Tuning a minibinder against catechol 2,3-dioxygenase

The binder covers a patch of bacterial catechol 2,3-dioxygenase made of an exposed β-strand, the loops at either end of it, and part of a neighboring helix. All structures here are models, and every effect on binding comes from calculation rather than experiment.

Target sequence: MKKSFIKKIDHLVLTTSDCNRFLDFYEKLGFIIKKEIHRAEMFAGDFKINVHYLGNELQPHALNVQVGSGDLCFEISGDLMEFKEFIEKQGIVVEEGIVCRHGVVGEMYSIYLRDPEGNLLEFSSYDIEKNIHY

Starting binder, 75 residues: SRRRIRELREQIRQSRELIVELLARAAAGEPEMVIPMPGSNIILWPNLQDPEEVAAARQDLEDNIARLQAELAAQ

In silico complex, binder last:
Amino acid sequence: MKKSFIKKIDHLVLTTSDCNRFLDFYEKLGFIIKKEIHRAEMFAGDFKINVHYLGNELQPHALNVQVGSGDLCFEISGDLMEFKEFIEKQGIVVEEGIVCRHGVVGEMYSIYLRDPEGNLLEFSSYDIEKNIHY
Amino acid sequence: SRRRIRELREQIRQSRELIVELLARAAAGEPEMVIPMPGSNIILWPNLQDPEEVAAARQDLEDNIARLQAELAAQ
């Protein structure tokens, strides 16, 4: 692997027009939410997502801010079928999956769902050989 | 279930208690307060020197009580 100055994505920004509905959804996914009056932060693993409120975005921000334009893949820890069942019990609709995909490490299995703004969320596991019998 | 009813009632009590504590610490001049919201992964972290942030944190706790009361009524 060639060396790079870029180590990893530290965080992303998502924008919502309905803060409470948006944060409640991500709380159901297992994020820990730090909610402030004009912004929020959502934490999982070793990264975070900064949440901007549409029309009141913190500077600097993207030039073409638009809700629902996100298309993100998260690697999960643990069993993908267990995660799928966990979120389905909370009323979250899985739009597609389980399916085989290719990530940065190689083959992975994924599910797809939408958040309240219509962002596409993929959740994936590389643990194919240990858990393929699900 | 009776166990879930007891949990919901305790979370409502805790949320009310946090509102009292929030206002008391703000009146005492404390700089901030970390508030893990009962029954939730949401954490409030108001600057108690800012009345707008105190009011927003209070409102969030009141909304949490309403949410828990609605779930309790559905039991």

In the starting model, the binder's second strand pairs with the target strand at Ile33 and Lys35. The binder loop leading into it lies by the target's Glu27, while the binder's second helix meets the target's Lys35 and Ile37. Each step mutates the baseline, meaning the best design so far, and is judged against it. Mutations always refer to the binder.

Step 1. In the binder's strand, Ile43 forms backbone hydrogen bonds with the target's Ile33 and Lys35, and Trp45 rests on its Lys34. Helix residue Glu53 touches the target's Ile37. What does Ile43→Asp + Trp45→Glu + Glu53→Ile do?

Prediction: Modelled binding is reduced, and the starting design stays. The variant has no reliable placement on the target. Aspartate favors β-structure poorly and may weaken the pairing, but the three effects cannot be separated.

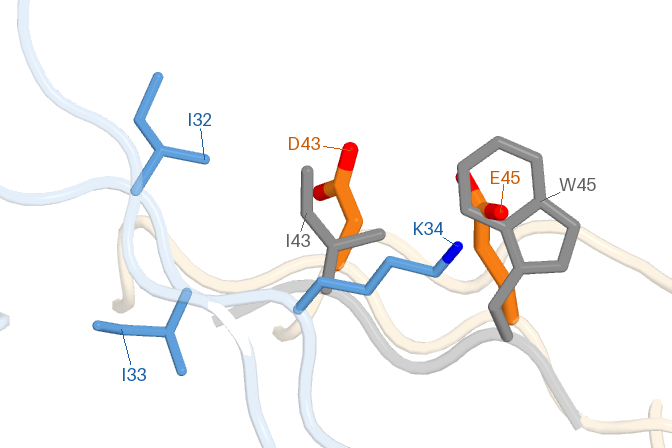
Ile43→Asp and Trp45→Glu overlaid on the baseline pose near target Ile32, Ile33 and Lys34, with old side chains gray, new ones orange and target residues blue. In every panel, a dashed line is a polar contact in that particular model; the discussion ignores those that don't recur across predictions.

Step 2. Strand residue Ile42 lies against the target's Ile33, Ile43 pairs backbones, and helix residue Glu52 touches the target's Ile37. How does Ile42→Gln + Ile43→Met + Glu52→Ala compare?

Prediction: Expected binding is reduced, so the baseline holds. The binder's position becomes uncertain. Losing two β-branched isoleucines could loosen the strand, and glutamine is a polar partner for a hydrophobic target residue.

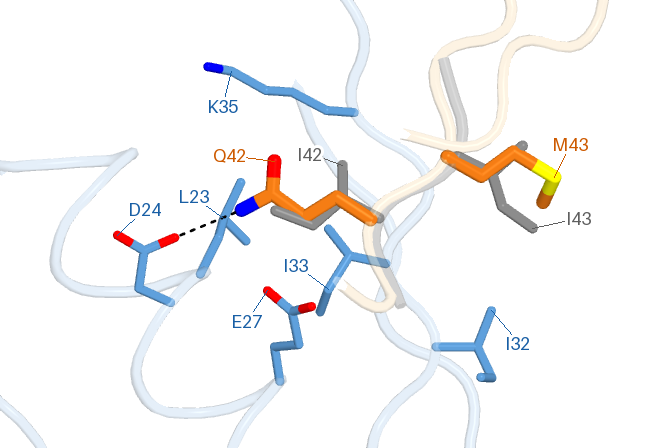
Ile42→Gln and Ile43→Met, with target residues including Glu27, Ile33 and Lys35.

Step 3. Loop residue Ser40 only grazes the target's Glu27, and Ile43 contributes through its backbone. What follows from Ser40→Thr + Ile43→Glu?

Prediction: Computed binding is about unchanged, and neither mutation is kept. The modelled placement is doubtful, so this is weak evidence that either position tolerates the change.

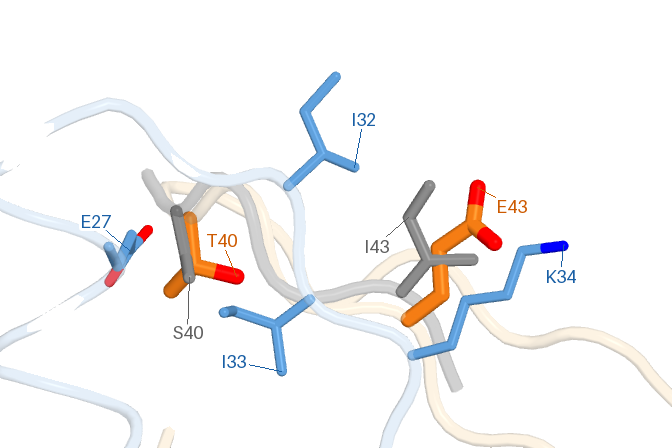
Ser40→Thr and Ile43→Glu near target Glu27, Ile32, Ile33 and Lys34.

Step 4. Loop residue Asn41 leans on the target's Glu27, hydrogen-bonds to it through the backbone, and pairs with the backbone of Ile33. Glu53 meets the target's Ile37. What is the effect of Asn41→Arg + Glu53→Ser?

Prediction: Predicted binding is greatly improved, and this becomes the baseline. Arg41 keeps those contacts and extends over the target's Gly30 and Phe31. Binder Ile42 now touches Glu27, and binder Trp45 adds backbone pairing with Lys35. Ser53 only brushes Ile37, and binder Glu52 loses it. Arginine's reach and the longer pairing plausibly help, though neither mutation can claim the gain alone.

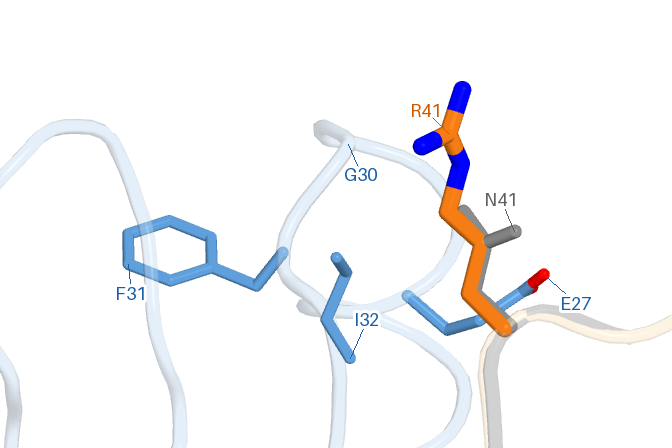
Asn41→Arg beside target Glu27, Gly30, Phe31 and Ile32.

Step 5. Ser40, in the loop, still makes only glancing contact with the target's Glu27. How does Ser40→Arg fare?

Prediction: Computed binding is sharply reduced, and the mutation is dropped. No dependable pose emerges. A positive side chain near a glutamate looks sensible, and the contacts do not explain the loss.

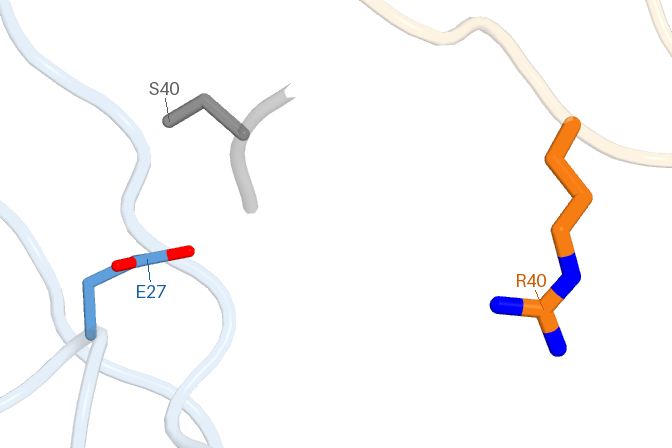
Ser40→Arg overlaid on the baseline pose near target Glu27.

Step 6. Ser40 sits at the fringe of the target's Glu27, while Trp45 covers the target's Lys34 and pairs with Lys35. Helix residue Gln69 has no lasting target contact. What about Ser40→Arg + Trp45→Ile + Gln69→Lys?

Prediction: Modelled binding is much improved, and all three carry forward. Arg40 forms salt bridges with Asp24 and Glu27 on the target helix, Ile45 preserves tryptophan's contacts, and Lys69 stays clear of the target. Binder Ile43 and Glu52 gain contact with Lys34 and Ile37 respectively, while Arg41 loses Phe31 and Ile42 loses Lys35.

Since Arg40 alone reduces predicted binding, its value depends on one or both companions. Perhaps β-branched Ile45 steadies the strand enough for the salt bridges to form.

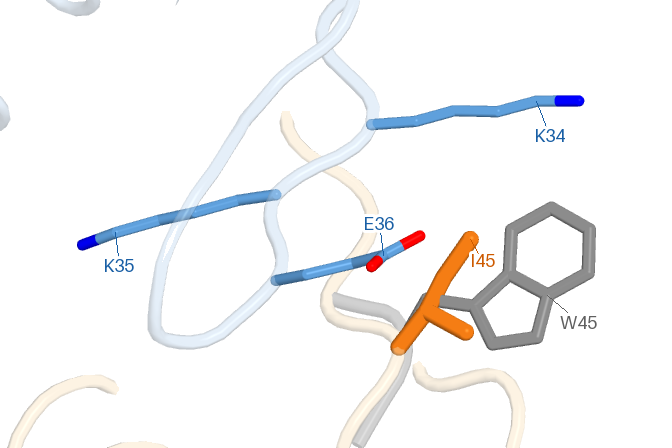
Trp45→Ile beside target Lys34, Lys35 and Glu36.

Step 7. Asp50, in the loop after the binder's strand, has no persistent contact with the target. Does Asp50→Tyr matter?

Prediction: Expected binding is strongly reduced, leaving the step 6 design in place. The pose is no longer well defined. No lost target contact accounts for this, but aspartates often cap the start of a helix, so the binder's own shape may suffer.

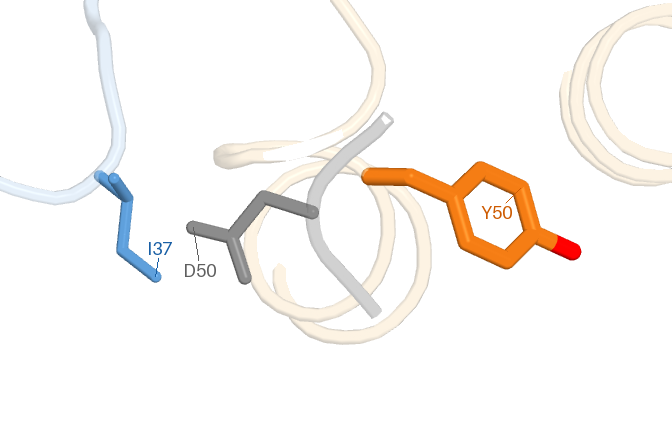
Asp50→Tyr overlaid on the baseline pose near target Ile37.

Step 8. The binder's Leu23 belongs to its first helix and makes no steady target contact. What does Leu23→Glu change?

Prediction: Predicted binding is essentially unchanged, and leucine stays. Glutamate also remains off the interface, which probably explains the indifference.

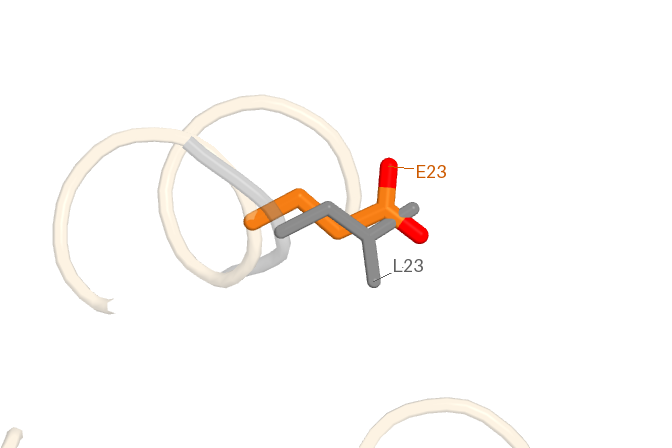
Leu23→Glu, with no target residue near enough to draw.

Step 9. In the current baseline, helix residue Ser53 rests against the target's Ile37. How does Ser53→Asp compare?

Prediction: Computed binding is markedly reduced, so serine remains. Asp53 still touches Ile37, so the contacts alone give no explanation. A carboxylate may be costly to shield from water beside a hydrophobic side chain, which would also fit the gain when Glu53 is replaced in step 4.

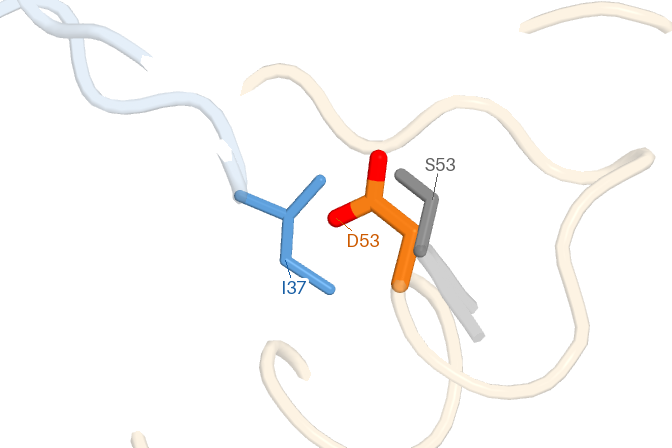
Ser53→Asp beside target Ile37.

Step 10. Arg40 bridges to the target's Asp24 and Glu27, Arg41 lies over its Glu27 and Gly30, and Ile45 meets its Lys34 and Lys35. What comes of Arg40→Gln + Arg41→Gly + Ile45→Phe?

Prediction: Modelled binding is greatly reduced, and the set is discarded. No clear binding mode remains. Glutamine cannot form salt bridges and glycine has no side chain to pack, though the strand mutation could also be responsible.

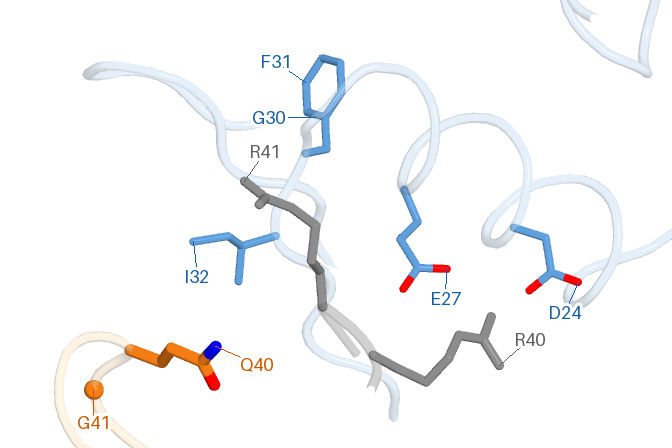
Arg40→Gln and Arg41→Gly overlaid on the baseline pose near target Asp24, Glu27, Gly30 and Phe31.

Step 11. Strand residue Ile45 touches the target's Lys34 and pairs with Lys35. What does Ile45→Phe do by itself?

Prediction: Again, expected binding is heavily reduced, and isoleucine stays. The pose is unreliable, so this mutation could suffice to explain step 10. Bulk alone is an incomplete reason, because the larger tryptophan fits in earlier baselines. The Arg40 design may depend on isoleucine's shape here.

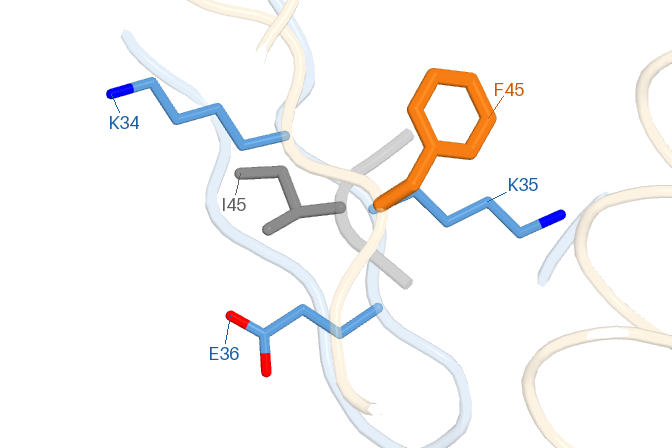
Ile45→Phe overlaid on the baseline pose near target Lys34, Lys35 and Glu36.

Step 12. Besides pairing backbones, Ile43 now lies against the target's Lys34, and Glu52 touches its Ile37. What is the result of Ile43→Leu + Glu52→Pro?

Prediction: Predicted binding is steeply reduced, and neither is adopted. The binder finds no convincing position. Leucine favors strands less than isoleucine does, and proline may distort the helix, so either could contribute.

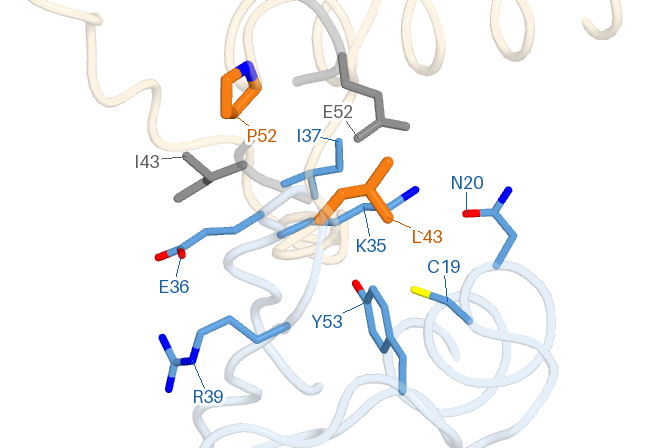
Ile43→Leu and Glu52→Pro overlaid on the baseline pose, with target residues including Lys35, Glu36 and Ile37.

Step 13. Arg40 engages the acidic pair on the target helix. Along the binder's strand, Ile42 contacts the target's Glu27 and Ile33, and Leu44 its Lys35. How does Arg40→His + Ile42→Ala + Leu44→Lys fare?

Prediction: The baseline stands, as computed binding is severely reduced. The docking is uncertain, but each mutation has a possible cost. Histidine is mostly uncharged, alanine offers little packing surface, and lysine puts positive charge beside Lys35.

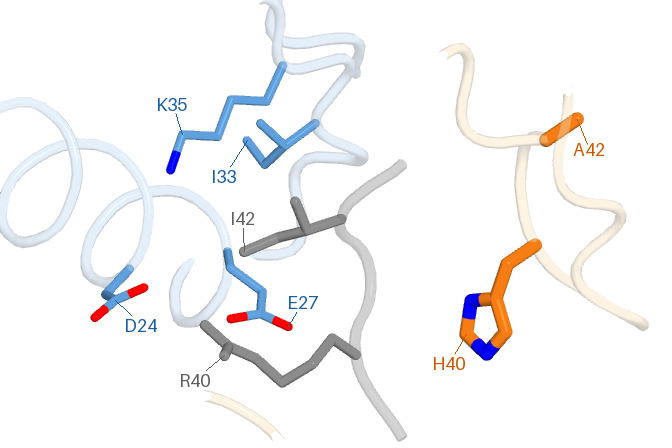
Arg40→His and Ile42→Ala overlaid on the baseline pose near target Asp24, Glu27, Ile33 and Lys35.

Step 14. Arg41 and Ile42 together cover the target's Glu27, Gly30 and Ile33, while Glu52 reaches its Ile37. What happens with Arg41→Tyr + Ile42→Trp + Glu52→Met?

Prediction: Modelled binding is substantially reduced, and the baseline is kept. No trustworthy pose results. Adjacent aromatic rings may crowd the start of the paired strand, although a role for Met52 cannot be excluded.

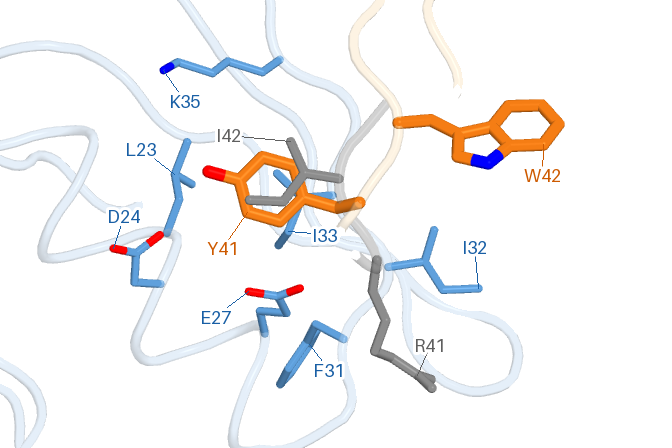
Arg41→Tyr and Ile42→Trp overlaid on the baseline pose, with target residues including Glu27, Phe31 and Ile33.

Step 15. Arg41 packs against the target's Glu27 and Gly30, with backbone bonds to Glu27 and Ile33. Helix residue Ala56 faces the target's Ile37. What does Arg41→Gln + Ala56→Val bring?

Prediction: Expected binding is roughly unchanged, and the pair is not carried forward. Gln41 retains the Glu27 and Ile33 contacts, giving up Gly30 but hydrogen-bonding to the backbone of the target's Phe31. Val56 still meets Ile37, while binder Glu52 loses it. Position 41 may need a long polar side chain more than a charge, unless the two mutations offset each other.

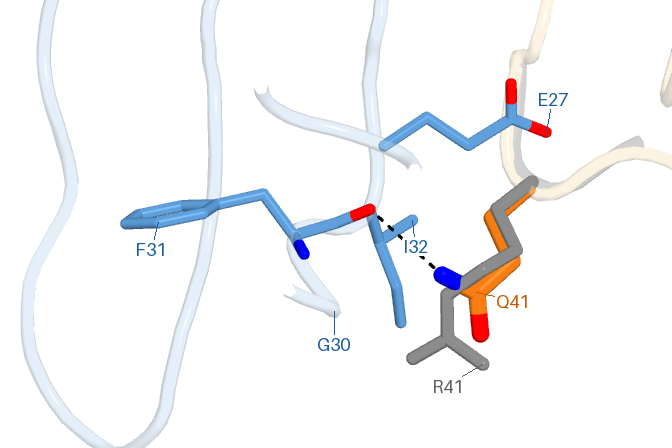
Arg41→Gln beside target Glu27, Gly30, Phe31 and Ile32.

Step 16. Pro46, at the end of the binder's pairing strand, has no consistent target contact. What is the effect of Pro46→Val?

Prediction: Predicted binding is improved, and valine joins the baseline. Val46 makes no steady contact either, but neighboring Ile45 shifts from the target's Lys34 to Glu36, and binder Glu52 leaves Ile37. The benefit is probably indirect, since valine favors strands and restores the backbone NH that proline lacks.

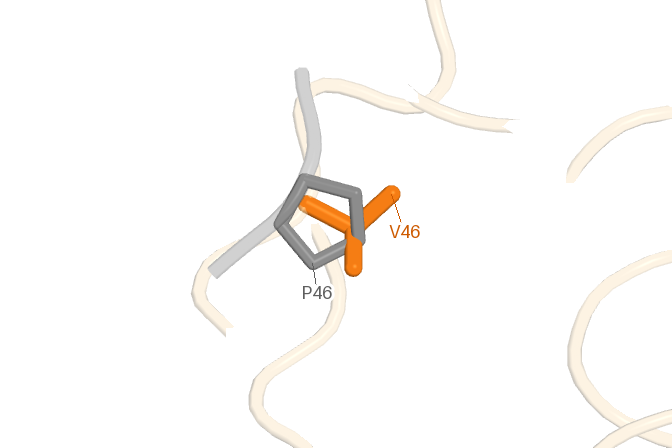
Pro46→Val, with no target residue within drawing range.

The best design overall is that of step 16, carrying Ser40→Arg + Asn41→Arg + Trp45→Ile + Pro46→Val + Glu53→Ser + Gln69→Lys. Its interface is confidently modelled, and its predicted binding is greatly improved over the start.

Final binder: SRRRIRELREQIRQSRELIVELLARAAAGEPEMVIPMPGRRIILIVNLQDPESVAAARQDLEDNIARLKAELAAQ

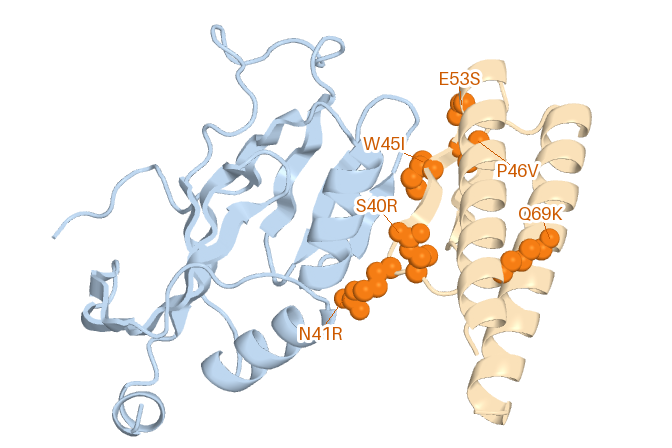
The final complex, with the target pale blue, the binder pale orange and side chains that differ from the start as orange spheres.

The predictions favor a binder that extends the target's sheet, with positions 41, 43 and 45 pairing to the backbone of the target's Ile33 and Lys35. Aliphatic side chains suit this strand: Ile42 against the target's Glu27 and Ile33, Leu44 against its Lys35, and β-branched residues at 43, 45 and 46.

In the preceding loop, the models favor Arg40 for salt bridges to the target's Asp24 and Glu27, though that benefit appears only alongside Ile45 and Lys69. Position 41 suits a long polar residue, such as arginine or perhaps glutamine, that can hydrogen-bond to the target backbone around Gly30 and Phe31. On the binder's helix, small uncharged residues at 53 and 56 accommodate the target's Ile37, and Asp60 pairs with its Lys35.

The clearest things to avoid, by these predictions, are aspartate at 53, phenylalanine at 45 and tyrosine at 50, and valine is preferable to proline at 46. Aromatic residues at 41 and 42 and lysine at 44 also look unfavorable, but that evidence comes only from combined mutations.